Designing an antibody Fv against Microbotryum BQ5605_C007g04474

The site on the Microbotryum protein BQ5605_C007g04474 poses a problem of mixed chemistry. Lysines lie among glutamates and an aspartate, spread over loops, helices and strands, while prolines and a tyrosine supply much of the nonpolar surface. A binder has to accommodate charges of both signs and make up for the water it strips from polar groups. The structures and effects on binding described here are computed predictions, presumably reasonable ones, and none has been measured.

The target sequence is: MNAYIVAFKKPEDHPTATDDHISELSKRVEHQGGEIKHVYSSRTMRGFAATMPDALKDEFEANPAIKYVEPDGPVTTQ

The starting Fv is: VH: EVKLHQSGAELVNPGASVKISCKAPGYSITNAVIEWVKQRPGHGLEWIGEIYPEISYTNYNEKFKDKATFTADTSSNTAYMQLSSLTSDDSAVYYCAKSPKRYWGQGTTVTVSS VL: DIELTQSPSSMYASLGERVTITCKASQDIDGDLNWFQQKPGKSPKTLIYHTHLLIDGVPSRFSGSGSGQDYSLIISSLEFEDMGIYYCLQDDDFPYTFGGGTKLELK

Folding the sequences together gives this model.
């Protein structure tokens, strides 16, 4: 389990970047044993900070609704 | 790693149409955003638009809305771009790419004969 | 449309030199700036997305930085295989647009 920030695209830029989709993906994090640390809900920063398996992080990086996935905090070796 | 495979070079007459294919081995195009890009010497790179097949979403650069049409066939896992009413200005290399990290296809050269 | 202005349009640099290429956007693009390398006769290869995130398999001598309107690609120590044309792309607002390119040539 490593900590990541998952940022979503703006909904006007991509129709799948909805609040429902953000909620769905945050539930997948919890179902895989991760912890949601914070939810960002402003127009300029939408997404969540969470711990999750690296396999799930890789799935999120491929998701069209996601802008980027960034490590959250001090280094863990990869 | 992720390699998009495009159909081969096309030599076509002015006024004709051409359909370029883009295939994504190793993942489904249904839940991918596929972008299309034009490159001509001296004109750089131009974004044509994108398709997201899962929700039948297309978005075109206004400059190309009357030139390009995007489709996808989920059963063959292939995205397509059709270029219509071809002129010499349409002679270019065309790329597909998978958003957001932009894994690029090898390119398809279209040559419109004079 | 958002205009991206790359600087310089071309340059010569020596092996081992630190190279900086800039991309200035006509408006704030919120870090939605990507960098590509294109070698002669090849398709573009993505180096960096979202300002600073390195694509897997890209050498660590490449890095990106910036915010707002001003972005940079940095090659910490130039290698001979780094010759080519570098492009920036913004994916903040439609239509997505590319910079005009920076041709990097080895001395």
């Amino acid at each position: 389990m490593n900590a990541y920030i998952v940022a979503f695209k703006k909904p006007e830029d991509h129709p799948t970047a909805t609040d429902d989709h953000i909620s769905e993906l945050s539930k997948r994090v919890e179902h895989q044993g991760g912890e949601i640390k914070h939810v960002y809900s402003s127009r300029t920063m939408r997404g969540f900070a969470a711990t999750m398996p690296d396999a799930l992080k890789d799935e999120f990086e491929a998701n069209p609704a996601i802008k980027y996935v960034e490590p959250d905090g001090p280094v863990t070796t990869q | 790693e992720v390699k998009l495979h495009q159909s081969g070079a096309e030599l076509v007459n002015p006024g004709a149409s051409v359909k370029i294919s883009c295939k994504a081995p190793g993942y489904s195009i249904t839940n991918a955003v596929i972008e299309w890009v034009k490159q001509r010497p001296g004109h750089g790179l131009e974004w044509i638009g994108e398709i997201y097949p899962e929700i039948s979403y297309t978005n075109y650069n206004e400059k190309f809305k009357d030139k390009a049409t995007f489709t996808a066939d989920t059963s063959s896992n292939t995205a397509y771009m059709q270029l219509s009413s071809l002129t010499s200005d349409d002679s270019a290399v065309y790329y597909c790419a998978k958003s957001p990290k932009r894994y690029w296809g090898q390119g398809t050269t279209v040559t419109v004969s004079s | 449309d958002i205009e991206l202005t790359q600087s310089p349009s071309s340059m010569y640099a020596s092996l081992g030199e630190r190279v900086t290429i800039t991309c200035k956007a006509s408006q704030d693009i919120d870090g939605d700036l990507n960098w590509f390398q294109q070698k002669p006769g090849k398709s573009p290869k993505t180096l960096i997305y979202h300002t600073h995130l390195l694509i897997d398999g890209v050498p660590s001598r490449f890095s990106g930085s910036g915010s707002g309107q001003d972005y940079s690609l940095i090659i910490s120590s130039l290698e001979f295989e780094d010759m080519g044309i570098y492009y920036c792309l913004q994916d903040d607002d439609f239509p997505y647009t590319f910079g005009g390119g920076t041709k990097l040539e080895l001395k």

Numbering runs sequentially along each chain and follows no antibody convention. Binder residues are marked heavy or light, and unmarked residues belong to the target. Each mutant is made from and compared with the baseline, meaning the best design so far.

In the starting model, heavy Y52 rests on P64, and heavy I55 and heavy Y57 rest on P15. Heavy K101 forms a salt bridge with E61. Light D30 and light D32 pair with K67, and light D92 pairs with K10. Light Y49, light H50 and light L53 gather around Y68, while light D93 and light F94 lie near D13.

The predicted binding outcome for heavy Y52V, compared with the baseline, is a loss. The tyrosine, in CDR-H2, lies against P64, and with valine the Fv has no reliable placement on the target. An aromatic ring offers a broad face to a proline ring, and the short, branched valine probably cannot cover the same surface.

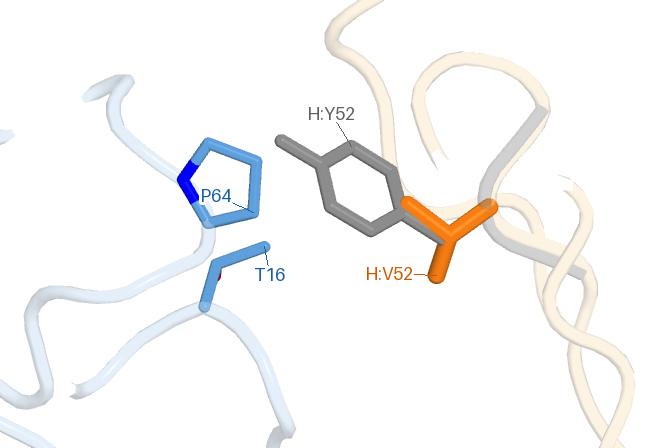
Heavy Y52V is laid onto the earlier design's pose near T16 and P64, with the old side chain gray, the new one orange and target residues blue. Only one of the repeated predictions is pictured each time, with dashes for its possible hydrogen bonds; the description keeps to bonds found in a majority of the models.

Heavy Y52Q + light Y96L gives a mutant expected to bind more loosely than the baseline. The ring on P64 is again removed, along with a CDR-L3 tyrosine that has no consistent target contact, and the binding geometry becomes uncertain. Glutamine is longer than valine but also lacks an aromatic face. The result fits a need for that face, although the light chain substitution may contribute.

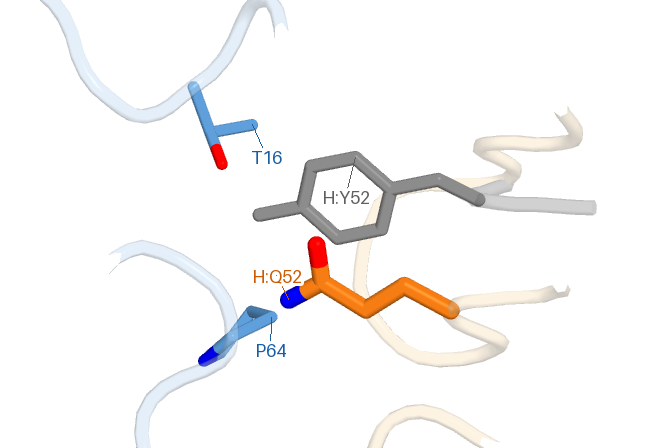
Heavy Y52Q is shown with target T16 and P64.

Heavy S99G is likely a setback. This CDR-H3 serine only grazes K9, yet the glycine mutant cannot be placed on the target with confidence. Glycine removes the hydroxyl and gives the backbone more freedom, but so faint a contact does not explain the loss.

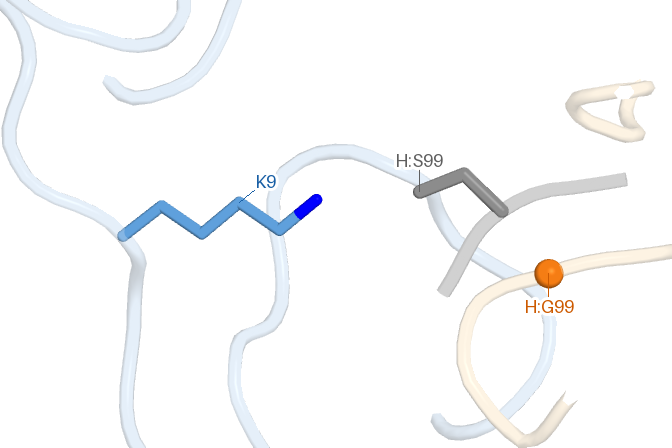
Heavy S99G is shown with target K9.

For heavy S28T + heavy Y57I, the computed outcome against the baseline is a loss. Heavy S28, in CDR-H1, has no regular partner, whereas heavy Y57, in CDR-H2, lies on P15. No dependable complex emerges for the mutant. Isoleucine is hydrophobic but lacks tyrosine's flat shape and reach, which makes poorer packing on P15 a plausible cause, though the two substitutions are not separated.

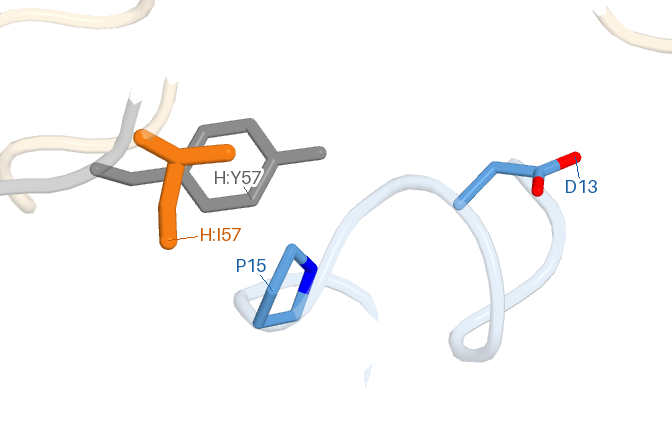
Heavy Y57I is shown with target D13 and P15.

Heavy P100K + heavy R102K yields a tighter predicted binder than the baseline. In CDR-H3, the proline only brushes E61 and I66, while the lysine replacing it hydrogen bonds to the backbone of both. Heavy position 102 has no steady contact before or after. Elsewhere, heavy N31 gains packing and a hydrogen bond with E59, heavy V33 gains a backbone-to-backbone hydrogen bond with A62, and light D92 loses its salt bridge to K10.

Proline has no hydrogen to donate, whereas lysine carries a flexible donor well suited to exposed backbone carbonyls. That may help seat the heavy chain, but neither substitution is tested alone. Both are carried into the new baseline.

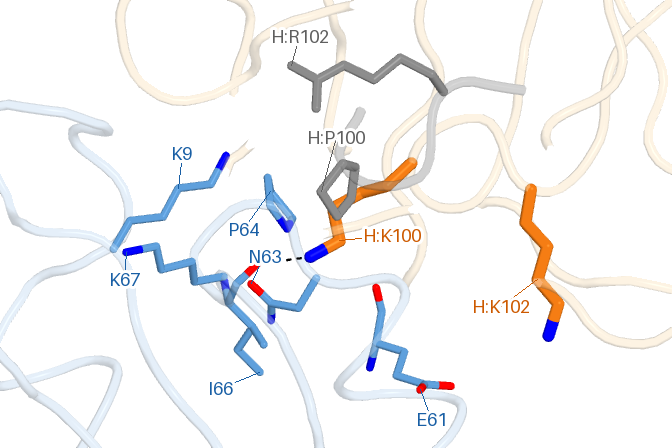
Heavy P100K + heavy R102K is shown with target K9, E61, N63, P64, I66 and K67.

Heavy V33D + light D93K is likely an improvement. In CDR-H1, the aspartate keeps the valine's backbone bond to A62 and its packing on P64. In CDR-L3, light D93 has no stable contact in the baseline, while the lysine lies against D13 and forms a salt bridge with it, despite coming close to K10. Light D91 gains a salt bridge and a backbone hydrogen bond with K9, and light D92 trades an unfavorable approach to D13 for a backbone hydrogen bond with H14. Heavy E50 and heavy Y57 lose their contacts with H14.

Better charge matching between an acidic CDR-L3 and D13 is a reasonable explanation, though the heavy chain substitution may share the credit. Both join the baseline.

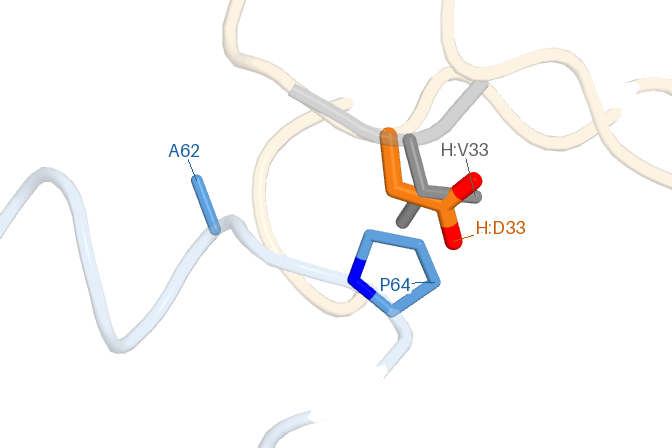
Heavy V33D is shown with target A62 and P64.

The modelled outcome for heavy D33E + light L53P, relative to the baseline, is a large loss. Heavy D33 sits against A62 and P64, and light L53, in CDR-L2, against Y68. The mutant has no trustworthy bound arrangement. Glutamate's extra methylene may crowd a close backbone contact, and proline may both bend CDR-L2 and uncover Y68. Either or both could be responsible.

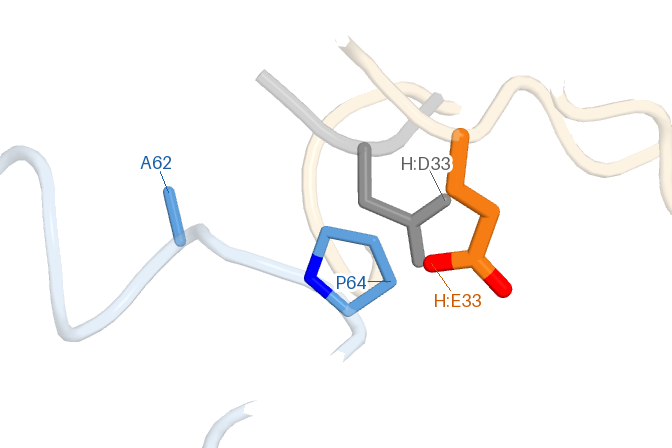
Heavy D33E is shown with target A62 and P64.

With heavy N31D, the Fv is predicted to bind more loosely than the baseline. The asparagine packs against E59 and hydrogen bonds to it, whereas the aspartate finds no lasting partner. The bonds from heavy D33 to A62 and from heavy Y52 to N63 also disappear, although heavy K100 gains one to the E61 backbone. The two side chains are nearly the same size, so the probable cause is the exchange of an amide donor for a negative charge beside a glutamate.

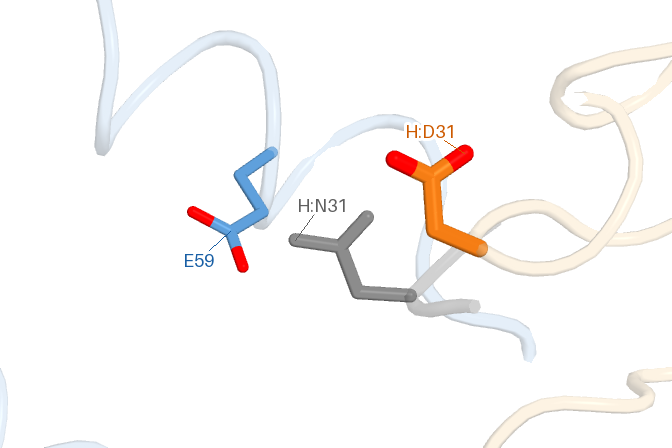
Heavy N31D is shown with target E59.

Heavy Y57L + heavy K100P is likely a major setback. In the baseline, the tyrosine covers P15 and T16, and the lysine lies along E61 and I66 while bonding to the backbone of N63 and I66. The mutant's position on the target is unresolved. Restoring proline removes the hydrogen bond donor just as leucine reduces the packing surface, so two parts of the interface probably suffer together.

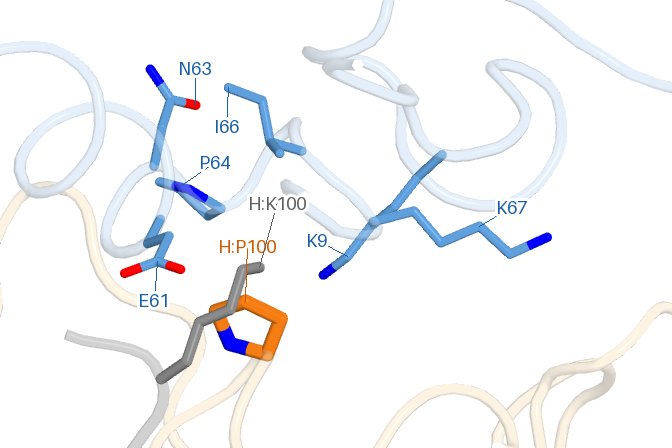
Heavy K100P is shown with target K9, E61, N63, P64, I66 and K67.

The predicted outcome for heavy S99G, made this time on the current baseline, is a gain. Here the serine packs against A62, and the glycine only skims E61 and A62. Next door, heavy K100 gains a hydrogen bond to the E61 backbone, and heavy E54 no longer sits close to the like charge of E59.

The same substitution is unfavorable in the starting design, where proline follows it. A smaller, more flexible residue may pay off only when the neighboring lysine can use that freedom, although the two backgrounds also differ elsewhere. Heavy G99 is carried forward.

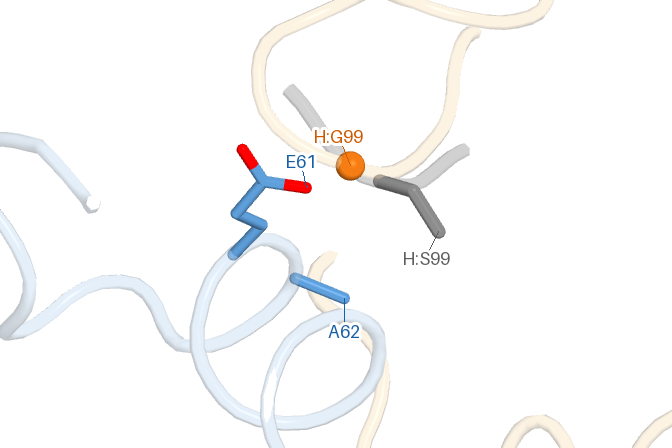
Heavy S99G is shown with target E61 and A62.

Heavy D33I + heavy Y52D produces a far looser predicted binder than the baseline. Isoleucine still touches P64 but lacks the backbone bond to A62. Aspartate at heavy position 52 keeps neither the tyrosine's packing on N63 and P64 nor its hydrogen bond to N63. Heavy N31 also lets go of E59, and a new bond from heavy K100 to the K67 backbone does not compensate. This agrees with the earlier replacements of heavy Y52, though the isoleucine's share is unknown.

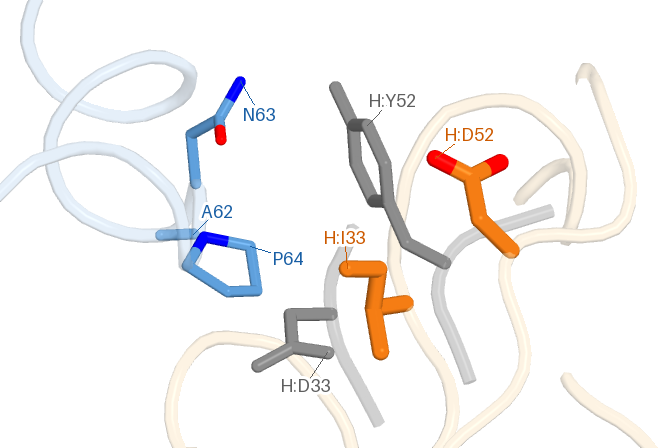
Heavy D33I + heavy Y52D is shown with target A62, N63 and P64.

Heavy Y52V + light H50Y is likely a severe setback. The baseline has heavy Y52 on N63 and P64, and light H50, in CDR-L2, on K67 and Y68. No convincing bound orientation is found for the mutant. The valine is already unfavorable alone in the starting design, so this result cannot show whether a larger ring is tolerated at light position 50.

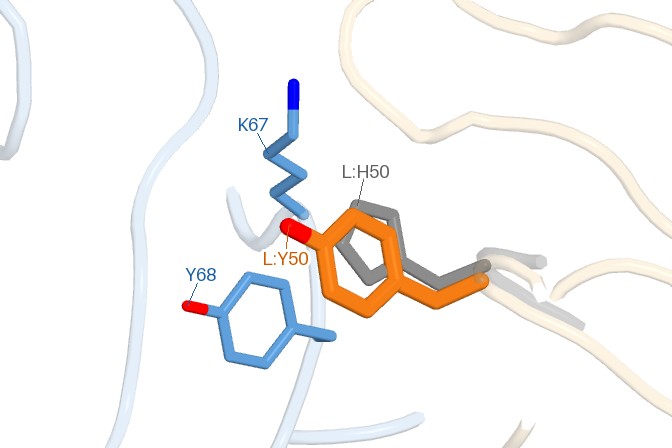
Light H50Y is shown with target K67 and Y68.

For heavy E54W + light F94N, the expected outcome against the baseline is a loss. Heavy E54, in CDR-H2, forms a salt bridge with R28 while lying near the like charge of E24, and light F94, in CDR-L3, rests on H14. Neither replacement holds a contact. Any relief from repulsion at E24 seems too small to offset giving up both the ion pair and the ring packing.

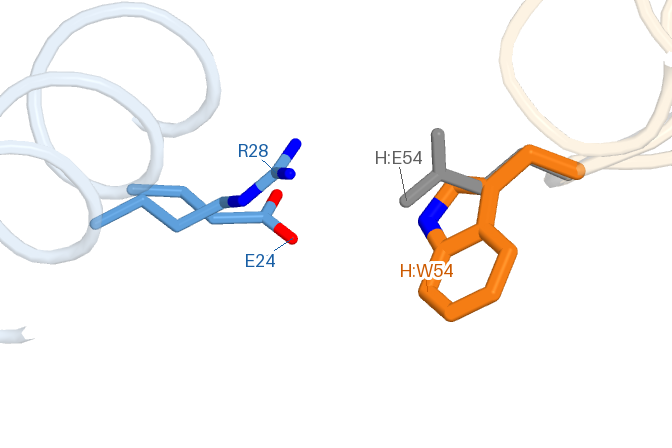
Heavy E54W is shown with target E24 and R28.

Light D30W + light D92N gives a mutant computed to bind much more loosely than the baseline. In CDR-L1, tryptophan keeps the backbone hydrogen bond to K67 but loses the aspartate's salt bridges to K10 and K67. In CDR-L3, the backbone bond to H14 gives way to glancing contact with D13 and H14. Heavy Y57 leaves P15 and light D91 loses its backbone bond to K9, although light Y96 gains a bond to H14. Removing both negative charges probably spoils the match to this lysine-rich patch, and tryptophan's bulk may add to the cost.

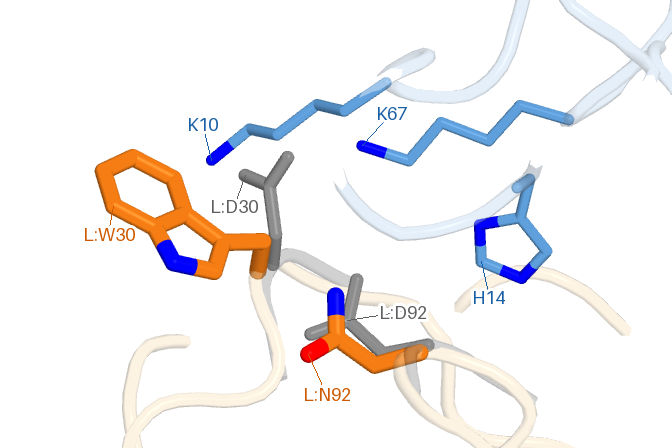
Light D30W + light D92N is shown with target K10, H14 and K67.

Heavy Y57L alone is likely a large setback. Tyrosine spans P15 and T16, whereas leucine reaches only T16. This mutant isolates a position previously changed only in pairs. Together with the isoleucine result, it suggests that covering P15 takes the shape and reach of the ring, and that hydrophobicity is not enough.

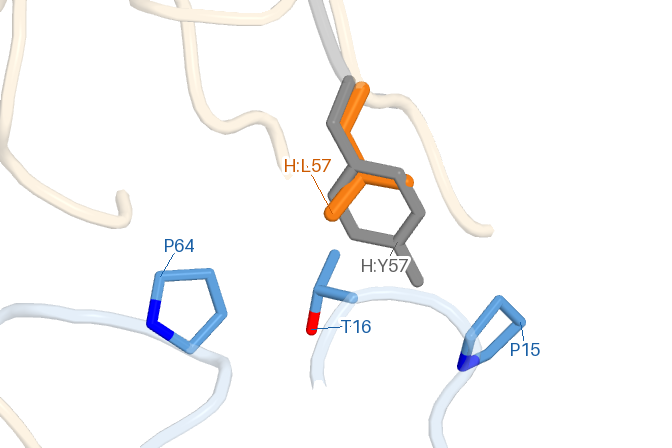
Heavy Y57L is shown with target P15, T16 and P64.

The best design overall carries heavy V33D + heavy S99G + heavy P100K + heavy R102K + light D93K. It is predicted to bind far better than the starting Fv, and its interface is modelled with confidence.

Its sequence is: VH: EVKLHQSGAELVNPGASVKISCKAPGYSITNADIEWVKQRPGHGLEWIGEIYPEISYTNYNEKFKDKATFTADTSSNTAYMQLSSLTSDDSAVYYCAKGKKKYWGQGTTVTVSS VL: DIELTQSPSSMYASLGERVTITCKASQDIDGDLNWFQQKPGKSPKTLIYHTHLLIDGVPSRFSGSGSGQDYSLIISSLEFEDMGIYYCLQDDKFPYTFGGGTKLELK

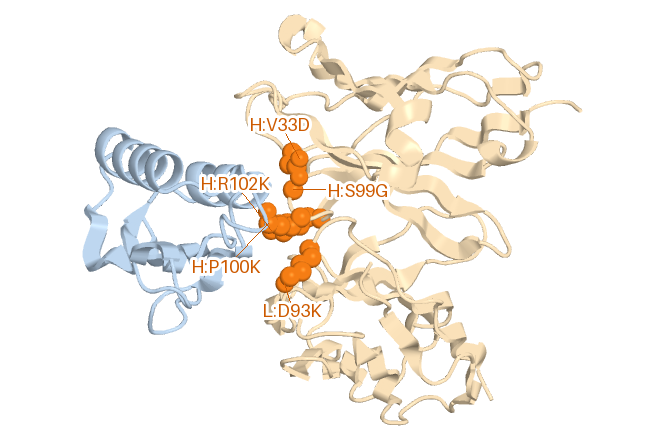
The final complex is shown with the target pale blue, the binder pale orange and the side chains that differ from the start as orange spheres.

The predictions favor a binder that covers this target's prolines with aromatic rings and offers hydrogen bonds to its exposed backbone. Heavy Y52 on P64 and heavy Y57 on P15 provide the rings, and each is supported by a single substitution. Heavy K100 reaches the backbone of E61, N63 and I66, and in that setting glycine is preferred to serine just before it. Heavy N31 supplies a neutral donor for E59, and the compact heavy D33 fits against A62 and P64.

The favored charges follow the local surface, though this evidence comes mostly from paired substitutions and modelled contacts. Acidic light D30, light D32 and light D91 face the patch formed by K9, K10 and K67, and heavy E54 faces R28. Basic light K93 meets D13, and in the final model heavy K102 meets E61. Light F94 on H14, with light Y49, light H50 and light L53 around Y68, adds ring and nonpolar packing. The predictions argue against trading the CDR-H2 tyrosines for aliphatic or smaller polar residues, placing an acid against E59, or stripping acids from the lysine patch. Less directly, they also disfavor proline at heavy position 100 or light position 53.